Edits to a minibinder against the SMI1-KNR4 cell-wall protein

The target was the SMI1-KNR4 cell-wall protein from Bacillaceae.

Target sequence: MVYKEILKKIHDTPTDYKFDKLIDSVIDEDSMLDGIPQDYINFLKEVGYGSVSDGYFMFYGGLIEADEIYDANDNPEIKNILLFGDNFSGDAIGFQTTNNWSIVEIWHEDLSIIPRDEKSFRELAERIFLREL

Starting binder: MSEDELLFLELFDQFEISIKGLRGFPGVTSVRFLTEESEKVSEDEYVFEAEVEVNEPNEDGEYEEKYYRQEQRVRLDGDEIERSFDYEEIER

Every structure and binding outcome described here was computed, and none was measured.

The first variant, G24R/F25Q, left predicted binding essentially unchanged. At the end of the binder's first helix, R24 replaced glycine's backbone hydrogen bond to target G61 with one to L63, and formed a salt bridge with target D30. In the following loop, F25 had rested against target Y49, M58 and Y60, whereas Q25 reached only Y49. The new polar contacts may have offset the lost hydrophobic packing. The starting design remained the parent.

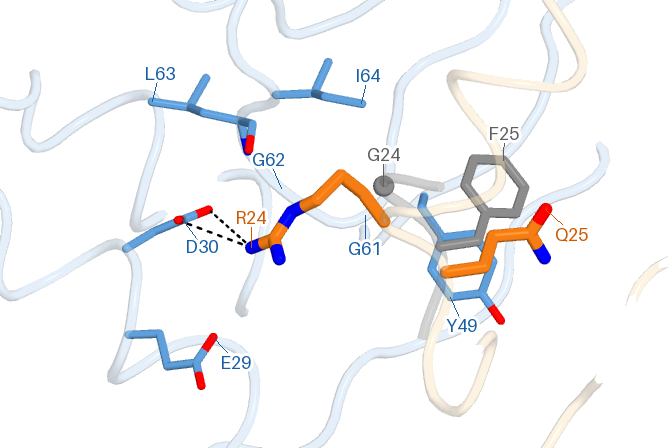
G24R/F25Q near target D30, Y49 and G61 to I64, with old side chains in gray, new ones in orange and target residues in blue. In every panel, a dashed line is a polar contact in that particular model; the text goes by what most predictions agree on, which may be fewer bonds.

S18N/E49I/R75Y outperformed the parent in silico. On the first helix, S18 had only grazed target M58, D86 and F88, while the longer asparagine hydrogen-bonded to D86 and lay against F88. Binder positions 49 and 75, both on strands, made no lasting target contact before or after. An amide donor reaching a carboxylate is the most visible explanation, although the strand edits could have helped through the fold. This variant became the parent.

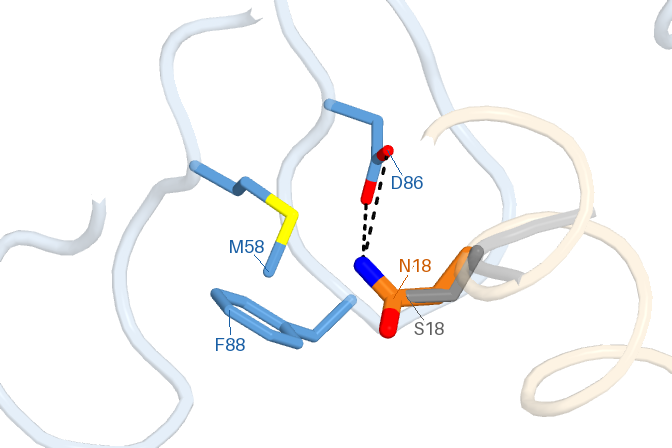
S18N beside target M58, D86 and F88.

G24F/F25L was predicted to bind far more weakly, and no reliable complex emerged. In the parent, G24 made backbone hydrogen bonds with target G61 and G62. Arginine had been tolerated here, so size alone is a poor explanation. A rigid ring may fit that loop less well, or leucine may cover too little of the patch under binder F25.

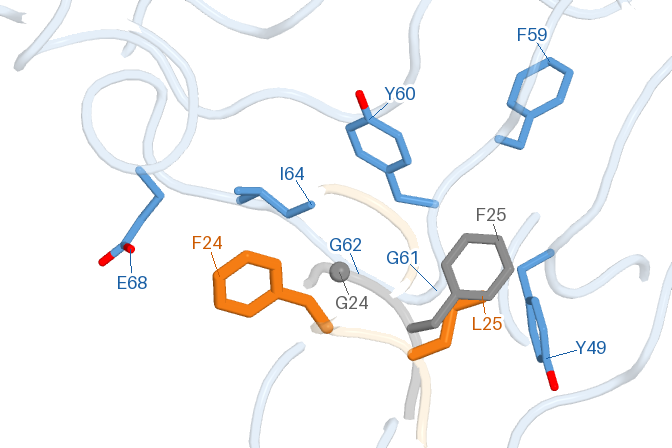
G24F/F25L with target Y49, F59 to G62, I64 and E68.

With N18P/F25Y/S84T, the modelled interaction got much weaker, and the binder could not be placed with confidence. Proline lacks the side-chain amide that binder N18 offered target D86 and tends to disrupt a helix, making it the obvious suspect. However, tyrosine also added a hydroxyl at a hydrophobic contact. Binder S84 had only brushed target D54.

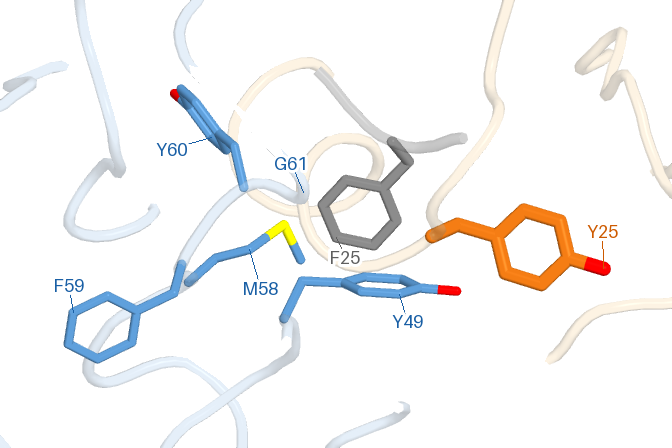
F25Y laid onto the parent's pose, near target Y49 and M58 to G61.

I17R/K20F/R83N was expected to reduce affinity sharply. No dependable binding mode was found. In the parent's helix, I17 nestled among target I69, Y70, G90 and H108, and K20 leaned on I69. From the fifth strand, binder R83 lay against target F88 and hydrogen-bonded to S89. A charge at position 17 probably suits that largely nonpolar site poorly, and asparagine lacks arginine's reach.

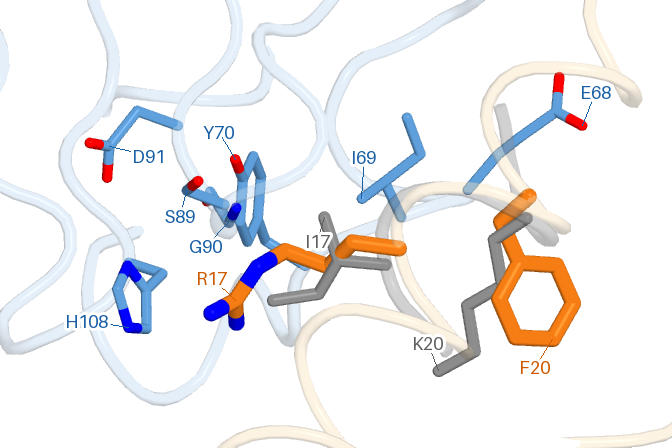
I17R/K20F laid onto the parent's pose, near target I69, Y70, G90 and H108.

N18M/G21S underperformed badly in silico, leaving the binder's placement uncertain. Methionine cannot reproduce the hydrogen bond from binder N18 to target D86. Binder G21, a turn further along the helix, lightly touched target Y60, I64, I69 and D86. Such a glycine may let the helix sit close, in which case even serine could crowd it.

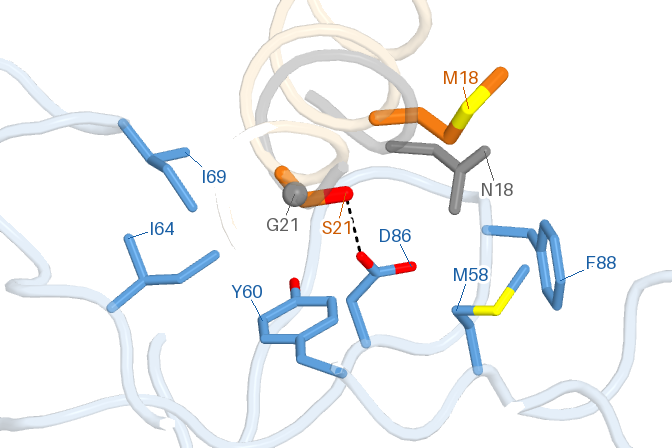
N18M/G21S with target M58, Y60, I64, I69, D86 and F88.

The modelled interaction was also far weaker for K20R/G21S/F25M, which yielded no trustworthy complex. Arginine preserved the charge at binder position 20, and methionine kept position 25 hydrophobic, though without a ring to set against target Y49 and Y60. The recurrence of G21S was consistent with tight space there, but did not single it out.

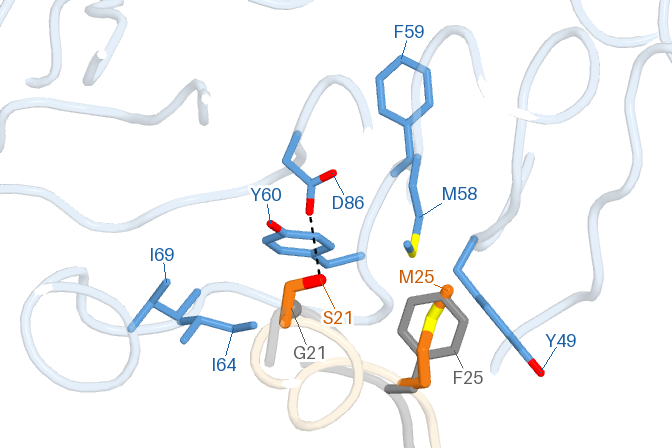
G21S/F25M with target Y49, M58, Y60, I64, I69 and D86.

F8Y/Q70K was predicted to bind more tightly than the parent. Neither binder position, 8 on the first helix or 70 on the fourth strand, held a steady target contact before or after. Elsewhere, binder E10 gained a hydrogen bond to target H108. A subtle change in the fold or its seating may have been responsible, but the contacts did not show how. Both edits were carried into the new parent.

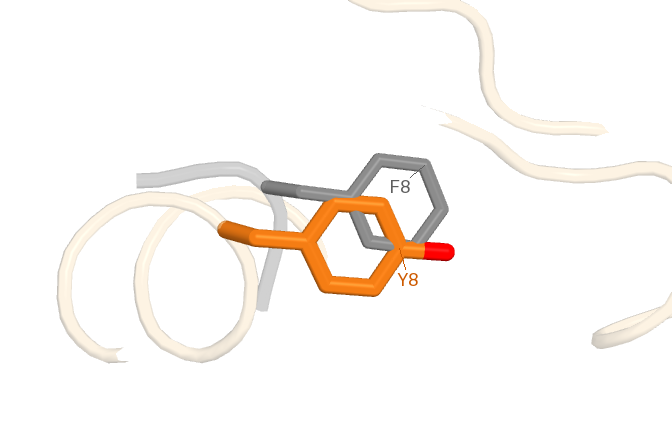
F8Y on the binder, with no target residue close enough to be drawn.

For D13S/Q14S, predicted affinity fell steeply. The local contacts on the helix hardly changed: binder position 13 still skimmed target H108, and position 14 still met target S89. Further along, binder R23 lost its hydrogen bond to the backbone of target E68. Serine favors helices less than glutamine does, which could matter, but the contacts did not explain so large a drop.

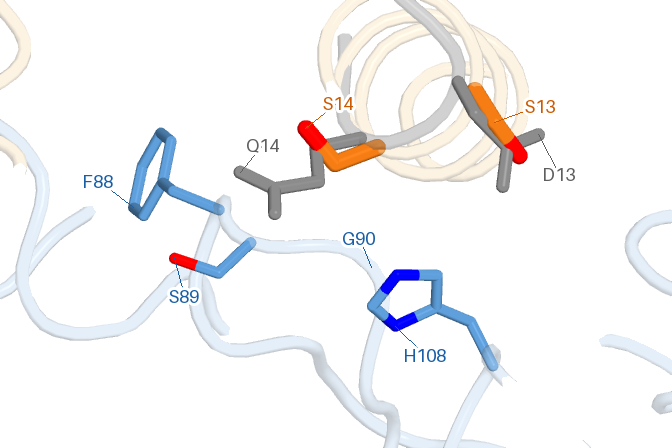
D13S/Q14S near target F88, S89, G90 and H108.

K20Y/R83E fell far behind the parent in silico and had no convincing docked arrangement. Tyrosine put a bulky ring where binder K20 had lain along target I69. Glutamate reversed the charge of binder R83, the partner of target F88 and S89. Since the target is acidic overall, losing positive charges while adding a negative one was plausibly unfavorable.

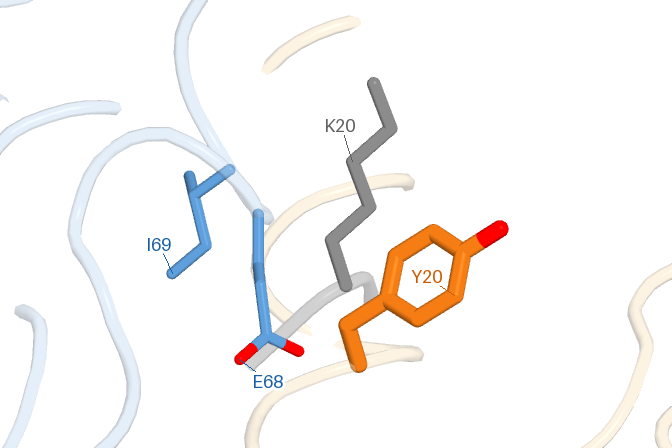
K20Y laid onto the parent's pose, beside target E68 and I69.

D13E/I17N was expected to reduce affinity greatly. The binder adopted a different pose, with E13 away from the target and N17 against target Y60 instead of the site around I69 and Y70. Losing isoleucine's hydrocarbon surface seems the likelier cause, since binder D13 had made only a glancing contact with target H108.

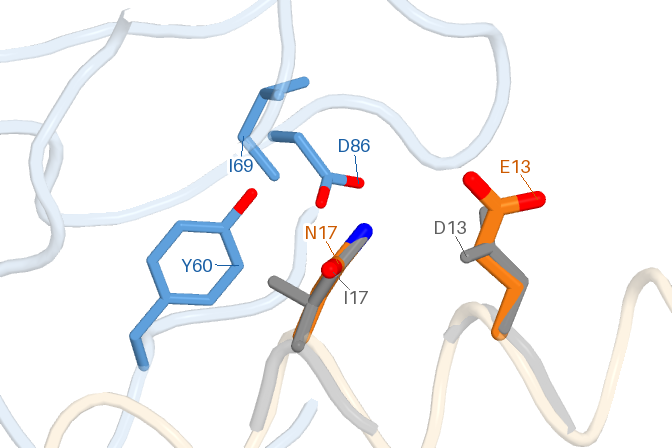
D13E/I17N with the old binder laid onto the new pose, near target Y60, I69 and D86.

R23Q/F25S/R83Q made the modelled interaction much weaker. Binder Q23 lost arginine's hydrogen bond to the backbone of target E68, and Q83 lost the one to target S89 while barely reaching F88. Binder S25 hydrogen-bonded to the backbone of target G61 but gave up the packing on Y49, M58 and Y60. The small polar side chain evidently could not make up for these combined losses.

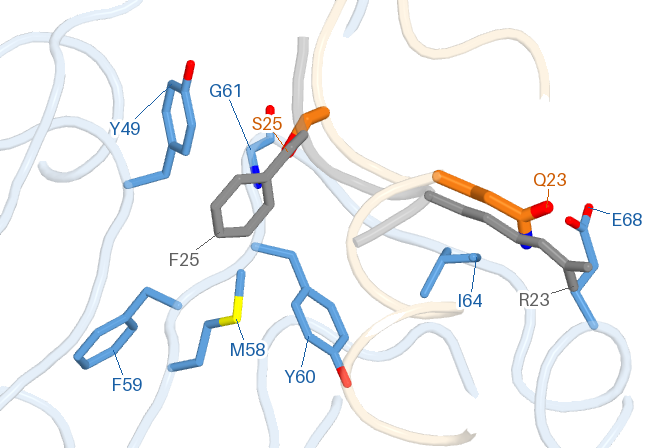
R23Q/F25S with target Y49, M58 to G61, I64 and E68.

K20V/F25Y underperformed the parent by a wide margin in silico. Binder V20 still touched target I69, but Y25 lay against target L22, Y49 and G61, having left M58 and Y60. The helix also lost its contacts from E10 and I17 to target H108 and from R23 to target E68, despite gaining some elsewhere. The added hydroxyl may have displaced the ring, or the β-branched valine may have unsettled the helix.

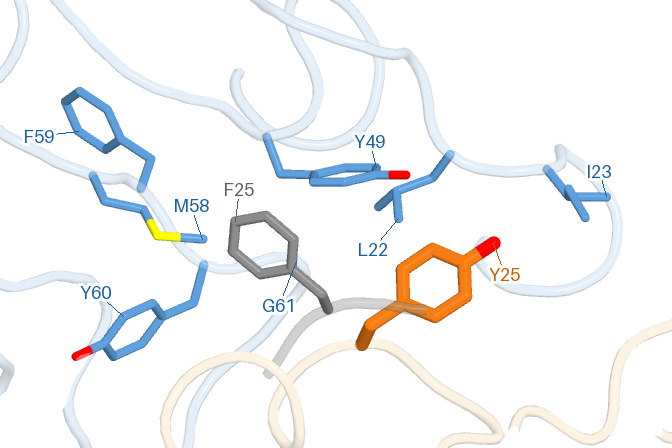
F25Y with target L22, I23, Y49 and M58 to G61.

E10A/N18I/F25L was predicted to bind much more weakly. The pose changed: binder A10 lost glutamate's contact with target H108, I18 moved to target D20 and Y49, and L25 moved to target L22, V26 and G61. Neither alanine nor isoleucine can form side-chain hydrogen bonds, so the edits may have removed interactions that held the helix in register.

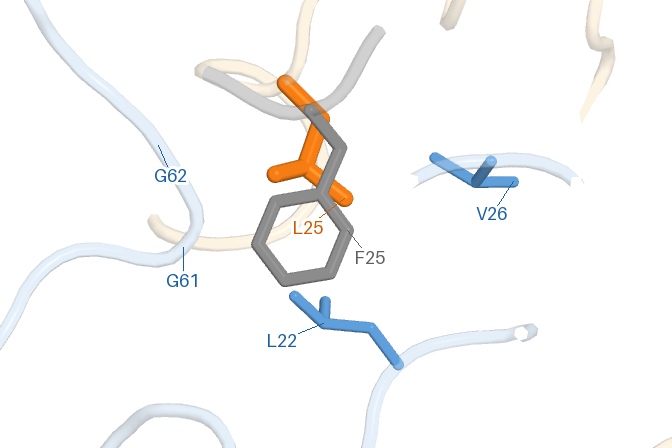
F25L with the old binder laid onto the new pose, near target L22, V26, G61 and G62.

Computed affinity dropped heavily with I17V/N18K/R83K, and the binding mode was unresolved. Valine offers less surface to target I69 and Y70. Lysine at binder position 18 might in principle pair with target D86, but is much longer than asparagine, and at position 83 it lacks arginine's flat guanidinium. Together the edits suggested that shape mattered beyond charge or hydrophobicity.

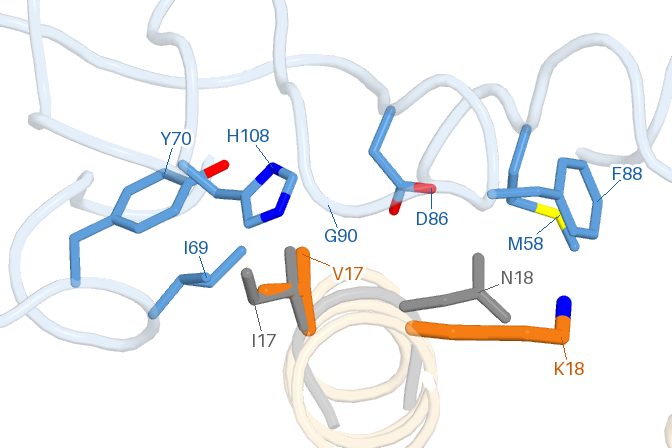
I17V/N18K with target I69, Y70, D86, F88, G90 and H108.

D13T/G21Y gave a far weaker modelled interaction, with no credible placement of the binder. G21 in the parent's helix sat close to target M58, Y60, I64, I69 and D86, where a tyrosine ring would probably collide. This agreed with the serine variants, although the edit at binder position 13 may also have contributed.

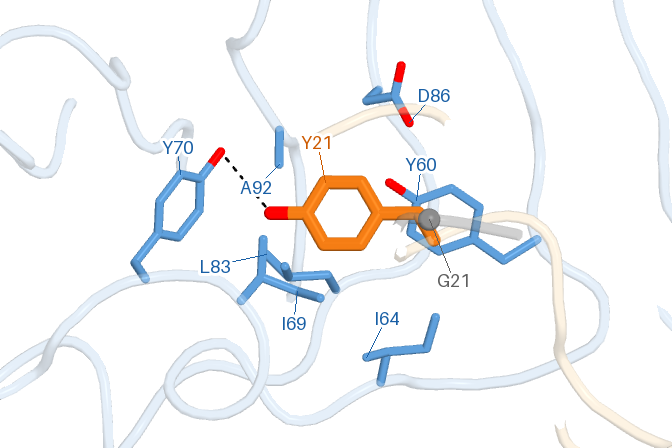
G21Y among target Y60, I64, I69, Y70, L83, D86 and A92.

I17F/N18A/G24R was expected to reduce affinity substantially. In an altered pose, binder F17 met target Y60 and I69, A18 left target D86 for M58 and G61, and R24 formed a salt bridge with target E65. Because G24R had been tolerated earlier, the bulkier ring at 17 and the missing amide at 18 were the stronger suspects.

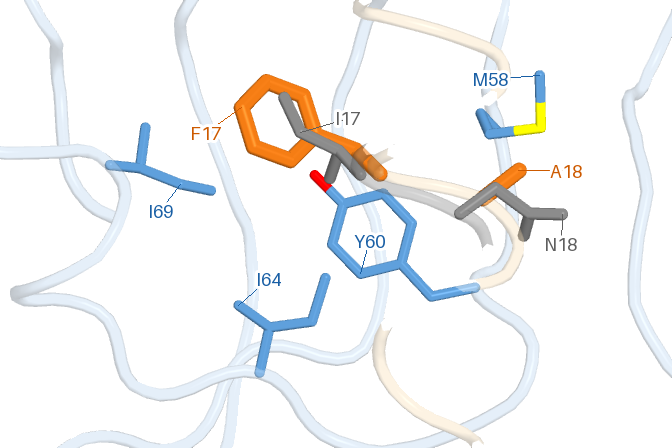
I17F/N18A with the old binder laid onto the new pose, near target M58, Y60, I64 and I69.

The best design overall was the parent established by F8Y/Q70K, which also carried S18N/E49I/R75Y. It was predicted to bind far more tightly than the starting design, with a confidently modelled interface.

Final binder: MSEDELLYLELFDQFEINIKGLRGFPGVTSVRFLTEESEKVSEDEYVFIAEVEVNEPNEDGEYEEKYYRKEQRVYLDGDEIERSFDYEEIER

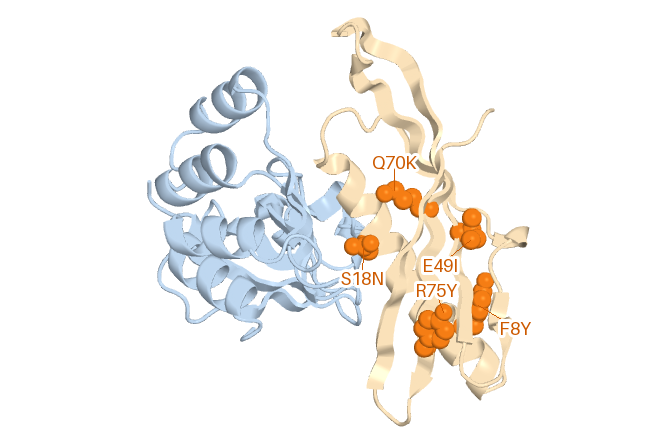
The final complex, with the target in pale blue, the binder in pale orange and side chains that differ from the start as orange spheres.

Against this target, the predictions favored a closely seated helix supported by a loop and a strand. The helix did best with a branched aliphatic side chain, I17, against target I69 and Y70, a short amide, N18, at target D86, and glycine at 21. Binder F25 supplied a nonpolar ring for target Y49, M58 and Y60, while R83 and F85 lay against target F88, with R83 also hydrogen-bonding to S89. Around this core, binder E10 reached target H108, Q14 met S89, K20 met I69, and R23 and G24 bonded to the target backbone at E68 and G61.

The predictions argued against polar or resized side chains at binder position 17, replacing N18, filling the space at 21, serines at 13 and 14 together, and trading away K20 or R83. Replacing F25 was tolerated only as glutamine alongside G24R, and brought no predicted gain. Since every variant combined edits, these preferences remain inferences, and the modelled gain from F8Y/Q70K suggests that positions outside the interface also deserve attention.